User: What is the target, and where does the binder sit?

Advisor: The target is the inhibitor I9 domain of subtilisin-like protease CPC735_003880 from Coccidioides posadasii. The binder, a nanobody, sits on a mostly helical patch. All structures and binding effects here are computed, not measured.

User: Here is the target sequence: RYIVTLKDGITQEDIEYHKSWVASVHRSNLAAATAAGRPRLETEGIRKFFQIHKMNAYSGAFDDQTAEDIRRNPYVKSVTPDRKVYLA

And the starting nanobody, numbered sequentially along its chain: QVQLQESGGGLVQAGGSLRLSCTTSGFSADDYIVSWFRQAPGEEREFVGRILALIDSTRYADSVKGRFTISRDNAKNTFYLQMNSLKTEDTAVYYCAAFNFPSGEDYWGQGTQVTVSS

Predicted structure:
Amino acid sequence: RYIVTLKDGITQEDIEYHKSWVASVHRSNLAAATAAGRPRLETEGIRKFFQIHKMNAYSGAFDDQTAEDIRRNPYVKSVTPDRKVYLA
Amino acid sequence: QVQLQESGGGLVQAGGSLRLSCTTSGFSADDYIVSWFRQAPGEEREFVGRILALIDSTRYADSVKGRFTISRDNAKNTFYLQMNSLKTEDTAVYYCAAFNFPSGEDYWGQGTQVTVSS
């Protein structure tokens, strides 16, 4: 499980664009796992969005490849495991 | 108008290599996930791999990992499937497909035949 924090100053339109991209990446990665005959990976994808003050973030169930893909997205500030983390 | 055209298929000996091309027109690639699928006669279509054009990230089916590589050339509007260490089981019609994630629309090429002989 992962927490994704988006960059400051993005618009609601940017958020929807990002959400559609994440949903499509998640679905694509599920299809790859299913086609290989493997047990299903985490199927939930994006679970919950948070909008706290100026921060936009969400939690999601993604495999490590999907989390790495999300980390490289230009709207993304950080991706961290949804558990105890040390802030730098 | 979005159009995809595959090329590069043919007959090859087992253990050999081929590179397939998927030439695109009518779209900016960043909004798309580009995928390769294959279908052998009498079988279901099988996922081969995909590239996330926005970030150039690739993923592959387990059956082809380590043997197939997807890449792109933006100047030529072309995506490639490099197929190495080919096996007779790889014989199929190969398709490229583009999924527009903002709209939810799919586009498909017509396919190119790859035949691997032992």

In the binder, Leu52 touches target Val25 and Asp69, Phe101 touches target Tyr17, Ser20 and Trp21, and Pro102 also meets Tyr17. Would L52Y/F101R/P102W raise or lower predicted binding?

Advisor: Lower it greatly, the prediction suggests. No reliable pose emerges. The added bulk may crowd the site, but no single substitution can be blamed.

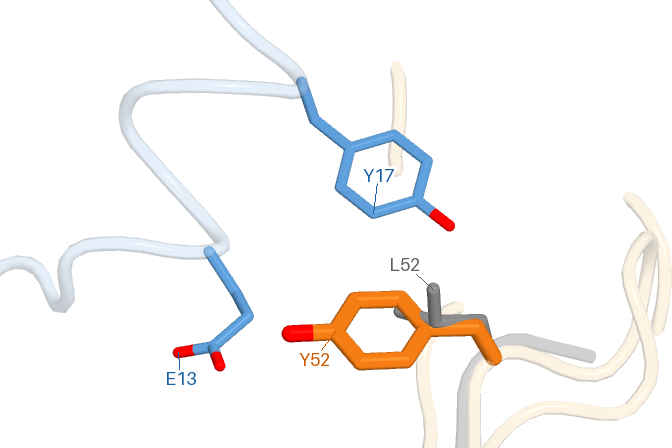
L52Y with target Glu13 and Tyr17, the old binder overlaid on the new pose (old side chain gray, new orange, target blue). Here and below, any dashes link polar atoms that lie close in one sampled model; the text goes by what most predictions agree on, which may be fewer bonds.

User: I only have budget for improvements. Does S57R/F101H/P102Q qualify? Besides the same CDR3 pair, it replaces Ser57, which hydrogen-bonds to target Asp69.

Advisor: It doesn't; predicted binding goes down. The binder's placement is too uncertain for contacts to explain why.

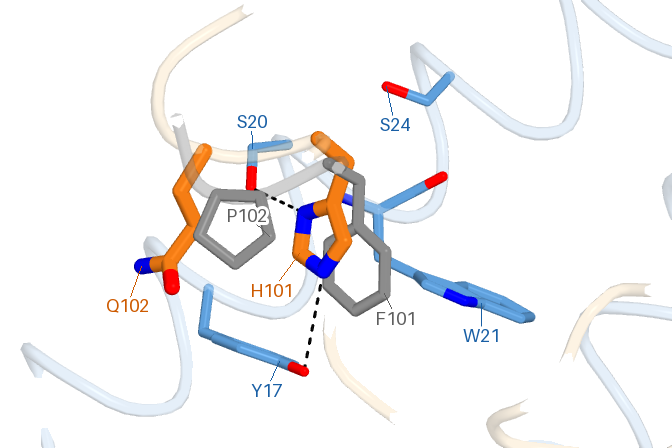
F101H/P102Q with target Tyr17, Ser20, Trp21 and Ser24.

User: Predict how affinity shifts with F101P/P102R, which changes only that pair on target Tyr17.

Advisor: It is expected to stay about level, so the start remains the current lead. Pro101 keeps phenylalanine's partners and adds a backbone hydrogen bond to target Ser20, while Arg102 rests on Tyr17. An aromatic ring at 101 seems dispensable.

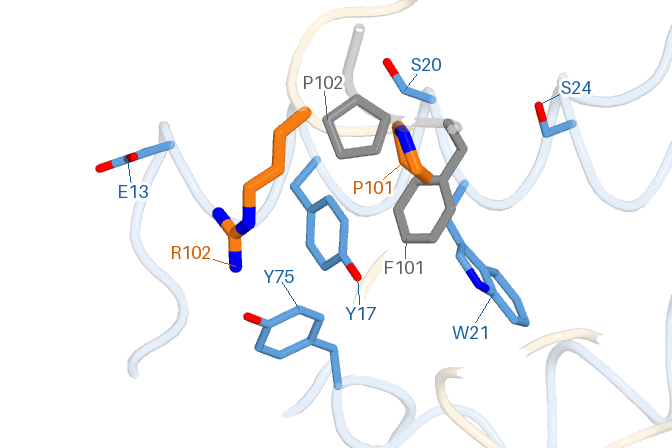
F101P/P102R with target Tyr17, Ser20 and Trp21.

User: Would L52F/T58Y/R59Y raise or lower modelled binding? Leu52 lies against target Val25 and Asp69, and Thr58 has no lasting contact. Arg59 hydrogen-bonds to target Asn29, touches Gln65 and pairs with Asp63.

Advisor: Lower it sharply, by prediction, with no dependable pose. Crowding at 52 or losing arginine's polar contacts could be responsible.

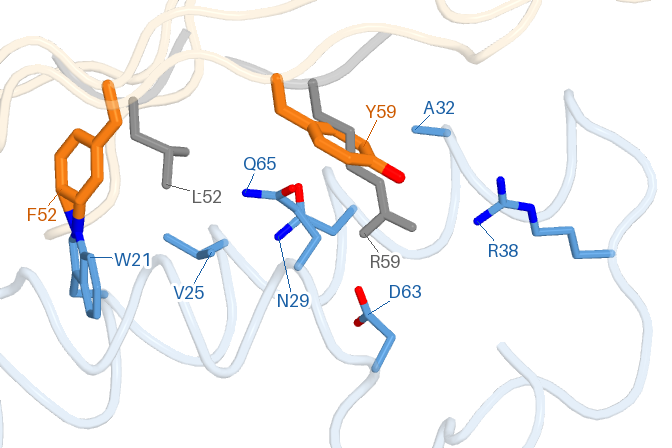
L52F/R59Y with target Val25, Asn29, Asp63 and Gln65.

User: Does F99N/F101P/P102R qualify as an improvement? It combines the earlier pair on target Tyr17 with a change at Phe99, which leans on target Ser24.

Advisor: It qualifies; predicted binding goes up, making this the current lead. Asn99 hydrogen-bonds to Ser24, and binder Asp106 gains a salt bridge to target Arg27, though binder Arg50 loses its bond to target Ser28. Since the pair alone is neutral, F99N probably supplies the gain, its amide suiting serine's hydroxyl better than a ring does.

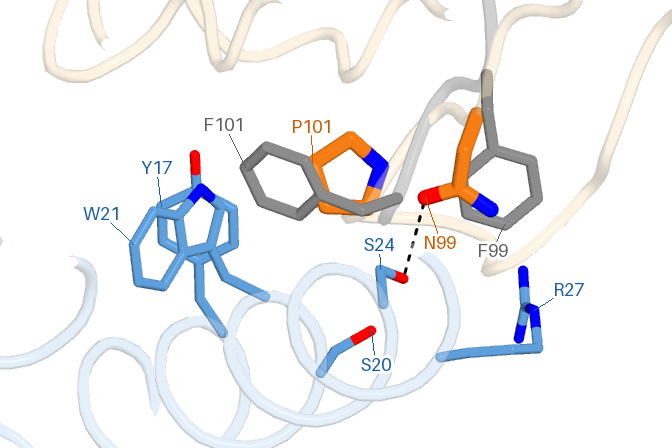
F99N/F101P with target Ser20, Trp21, Ser24 and Arg27.

User: Which way does A53L/S57Q shift predicted affinity? Ala53 has no stable target contact, and Ser57 bonds to target Asp69.

Advisor: Upward, by a large predicted margin, and both substitutions join the current lead. Gln57 lies against target Arg72, which loses its backbone hydrogen bond with binder Ile55. Leu53 still has no steady partner. These contacts don't explain so large a gain, and neither substitution can take sole credit.

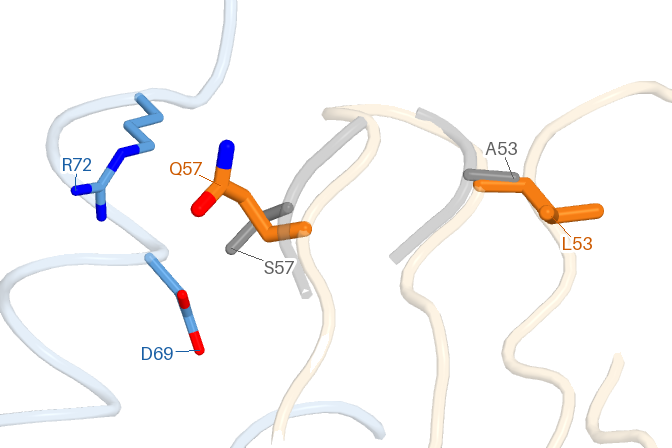
A53L/S57Q with target Asp69 and Arg72.

User: Binder Ile55 nestles among target Trp21, Asp69 and Arg72. Would I55T raise or lower predicted binding?

Advisor: Neither; modelled binding is about the same, so Ile55 stays. Threonine keeps Trp21 and Arg72, while binder Gln57 picks up a hydrogen bond to Asp69, perhaps offsetting the lost packing.

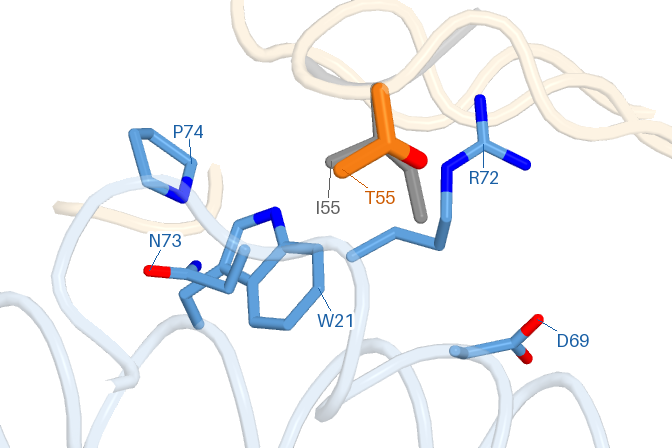
I55T with target Trp21, Asp69 and Arg72.

User: Does I55L/P101N merit my budget? It replaces that isoleucine and Pro101, which touches target Tyr17 and Trp21 and bonds to Ser20.

Advisor: It doesn't; predicted binding falls steeply. Both new residues keep the old partners, while binder Gln57 trades packing on target Arg72 for a hydrogen bond. Leucine's different branching may fit poorly, but the contacts offer no clear explanation.

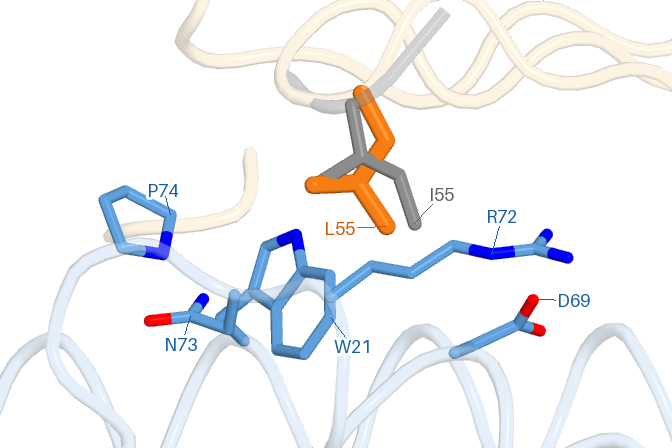
I55L with target Trp21, Asp69 and Arg72.

User: Predict the direction for R50L/R59Y. Both arginines hydrogen-bond to target Asn29. Arg50 also forms a salt bridge with target Asp69, and Arg59 now touches target Ala32 and Gln65.

Advisor: Downward; computed affinity drops a long way. The pose is unresolved, but neither replacement offers arginine's charge or multiple hydrogen-bond donors, which plausibly anchor this side.

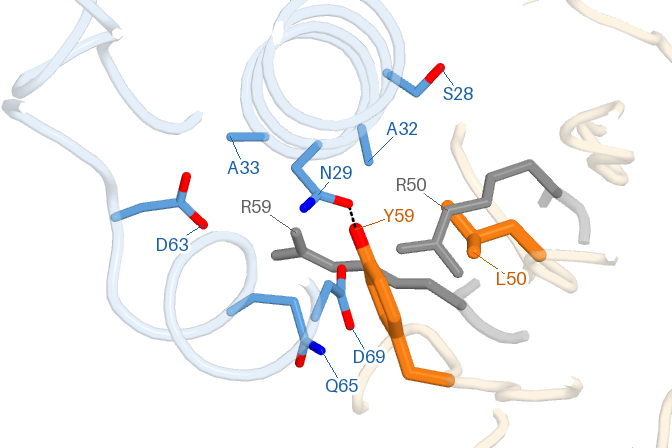
R50L/R59Y with target Asn29, Ala32, Gln65 and Asp69.

User: Binder Asp31, in CDR1, touches and hydrogen-bonds to target Tyr17. Would D31R raise or lower computed binding?

Advisor: The prediction is much lower. Arg31 still engages Tyr17 and adds a hydrogen bond to target Tyr75, yet binder Pro101 loses its bond to target Ser20, and binder Arg59 loosens from target Asn29 and Ala32. The longer side chain may nudge the whole binder out of position.

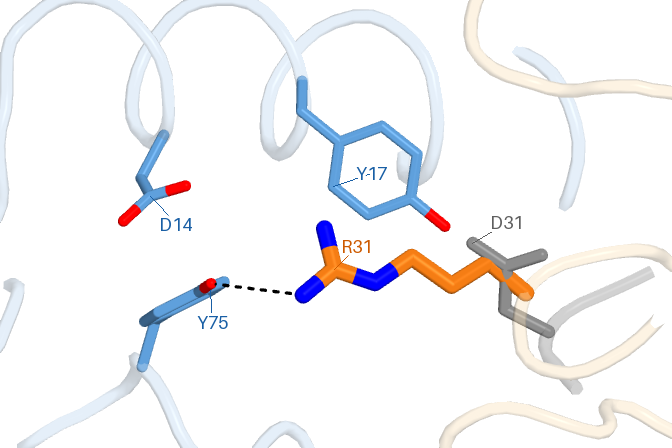
D31R with target Asp14, Tyr17 and Tyr75.

User: Binder Arg102 rests on target Tyr17. Does R102V qualify as an improvement?

Advisor: It doesn't; expected binding is far weaker. Valine still reaches Tyr17, but binder Asn99 and Pro101 lose their hydrogen bonds to target Ser24 and Ser20. A beta-branched residue here may distort CDR3.

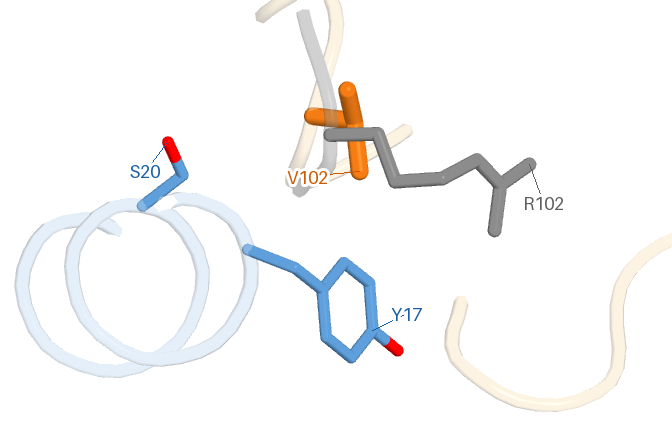
R102V with target Tyr17 and Ser20.

User: Which way does S28T/Q57S/N99F move modelled affinity? Binder Ser28 has no steady partner, Gln57 meets target Arg72, and Asn99 bonds to target Ser24.

Advisor: Far downward, by prediction. Thr28 remains unengaged, Ser57 bonds to target Asp69 again, and Phe99 merely touches Ser24. That fits a preference for Gln57 and Asn99, though this trial cannot separate the effects.

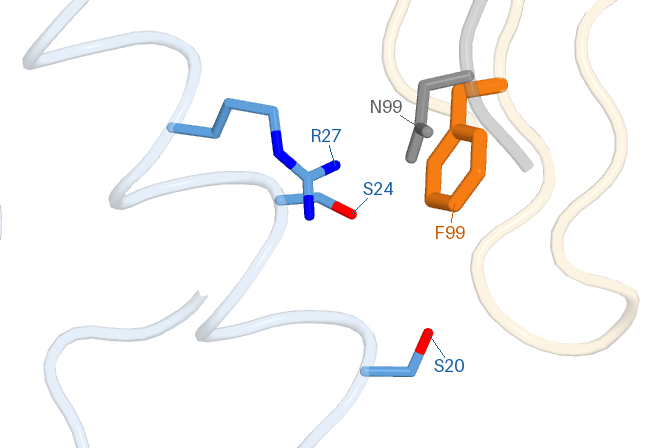
N99F with target Ser20, Ser24 and Arg27.

User: Would L52Y/R59I/N99D raise or lower expected binding? The old residues' target partners include Val25, Asn29 and Ser24, respectively.

Advisor: Lower it severely, the prediction says, with no trustworthy pose. Every variant with an aromatic at 52 fares badly, suggesting limited room, although each carries other substitutions.

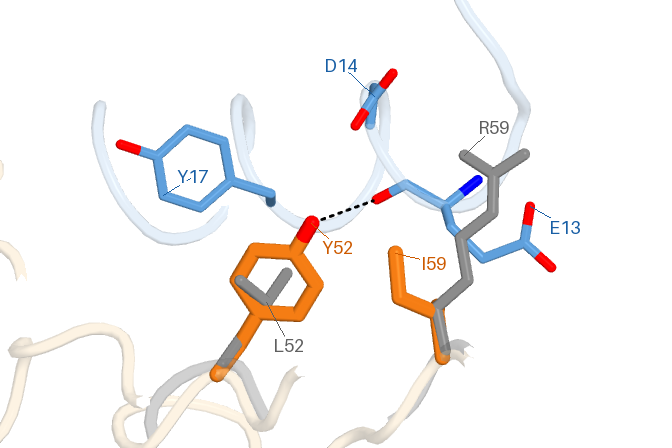
L52Y/R59I with target Glu13, Asp14 and Tyr17, the old binder overlaid on the new pose.

User: Does L52I make the cut? Leu52 touches target Val25 and Asp69.

Advisor: It does; predicted binding rises slightly, and this becomes the current lead. Ile52 keeps both partners and adds target Trp21, so moving the branch probably improves the fit without adding bulk.

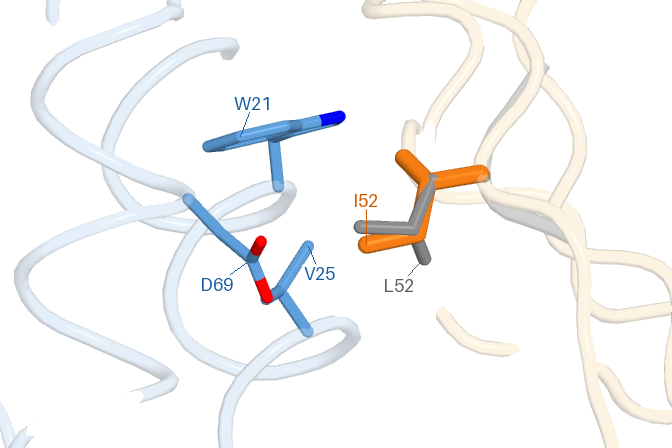
L52I with target Trp21, Val25 and Asp69.

User: Predict the direction for P101N alone. Pro101 contacts target Tyr17, Ser20 and Trp21.

Advisor: Neither direction; computed affinity is essentially unchanged, so proline stays. Asn101 gives up Tyr17, keeps Ser20 and Trp21, and adds a backbone-to-backbone hydrogen bond with Trp21. This points to I55L as the likelier problem in I55L/P101N, although the backgrounds differ at 52.

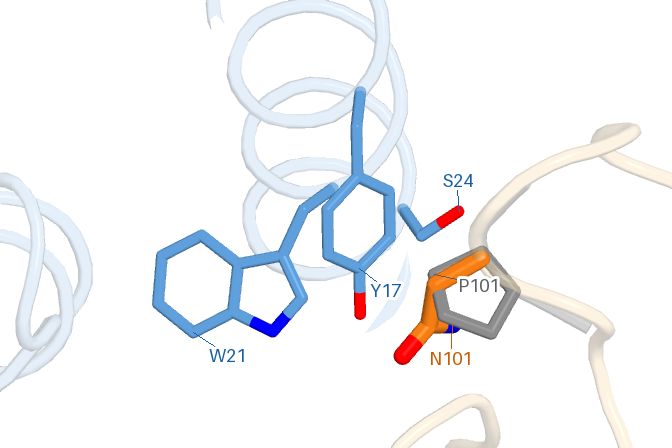
P101N with target Tyr17, Trp21 and Ser24.

User: Which design ranks best overall, and what does this target want?

Advisor: The best carries L52I/A53L/S57Q/F99N/F101P/P102R and is predicted to bind far better than the start, with a confidently modelled interface. Its sequence is: QVQLQESGGGLVQAGGSLRLSCTTSGFSADDYIVSWFRQAPGEEREFVGRIILLIDQTRYADSVKGRFTISRDNAKNTFYLQMNSLKTEDTAVYYCAANNPRSGEDYWGQGTQVTVSS

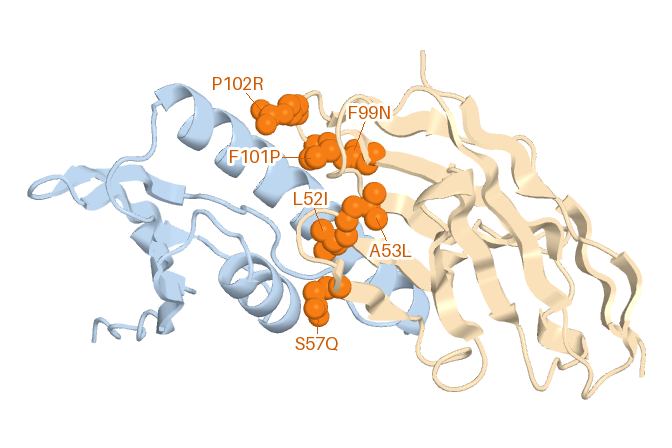
The final complex, target pale blue and binder pale orange, with side chains that differ from the start as orange spheres.

The predictions favor an aliphatic core of binder Ile52, Leu54 and Ile55 around target Trp21, with threonine tolerated at 55. Beside it, they favor keeping Arg50 and Arg59 on target Asn29, with Arg50 also pairing with target Asp69. Gln57 against target Arg72 is favored together with Leu53.

In CDR3, they favor a small amide at 99 for target Ser24, proline or asparagine at 101 for a backbone bond to target Ser20, and arginine at 102 on target Tyr17.

They disfavor arginine at binder position 31 and valine at 102. On the weaker evidence of combined substitutions, they also disfavor aromatics at 52, leucine at 55 and replacing the arginines at 50 and 59.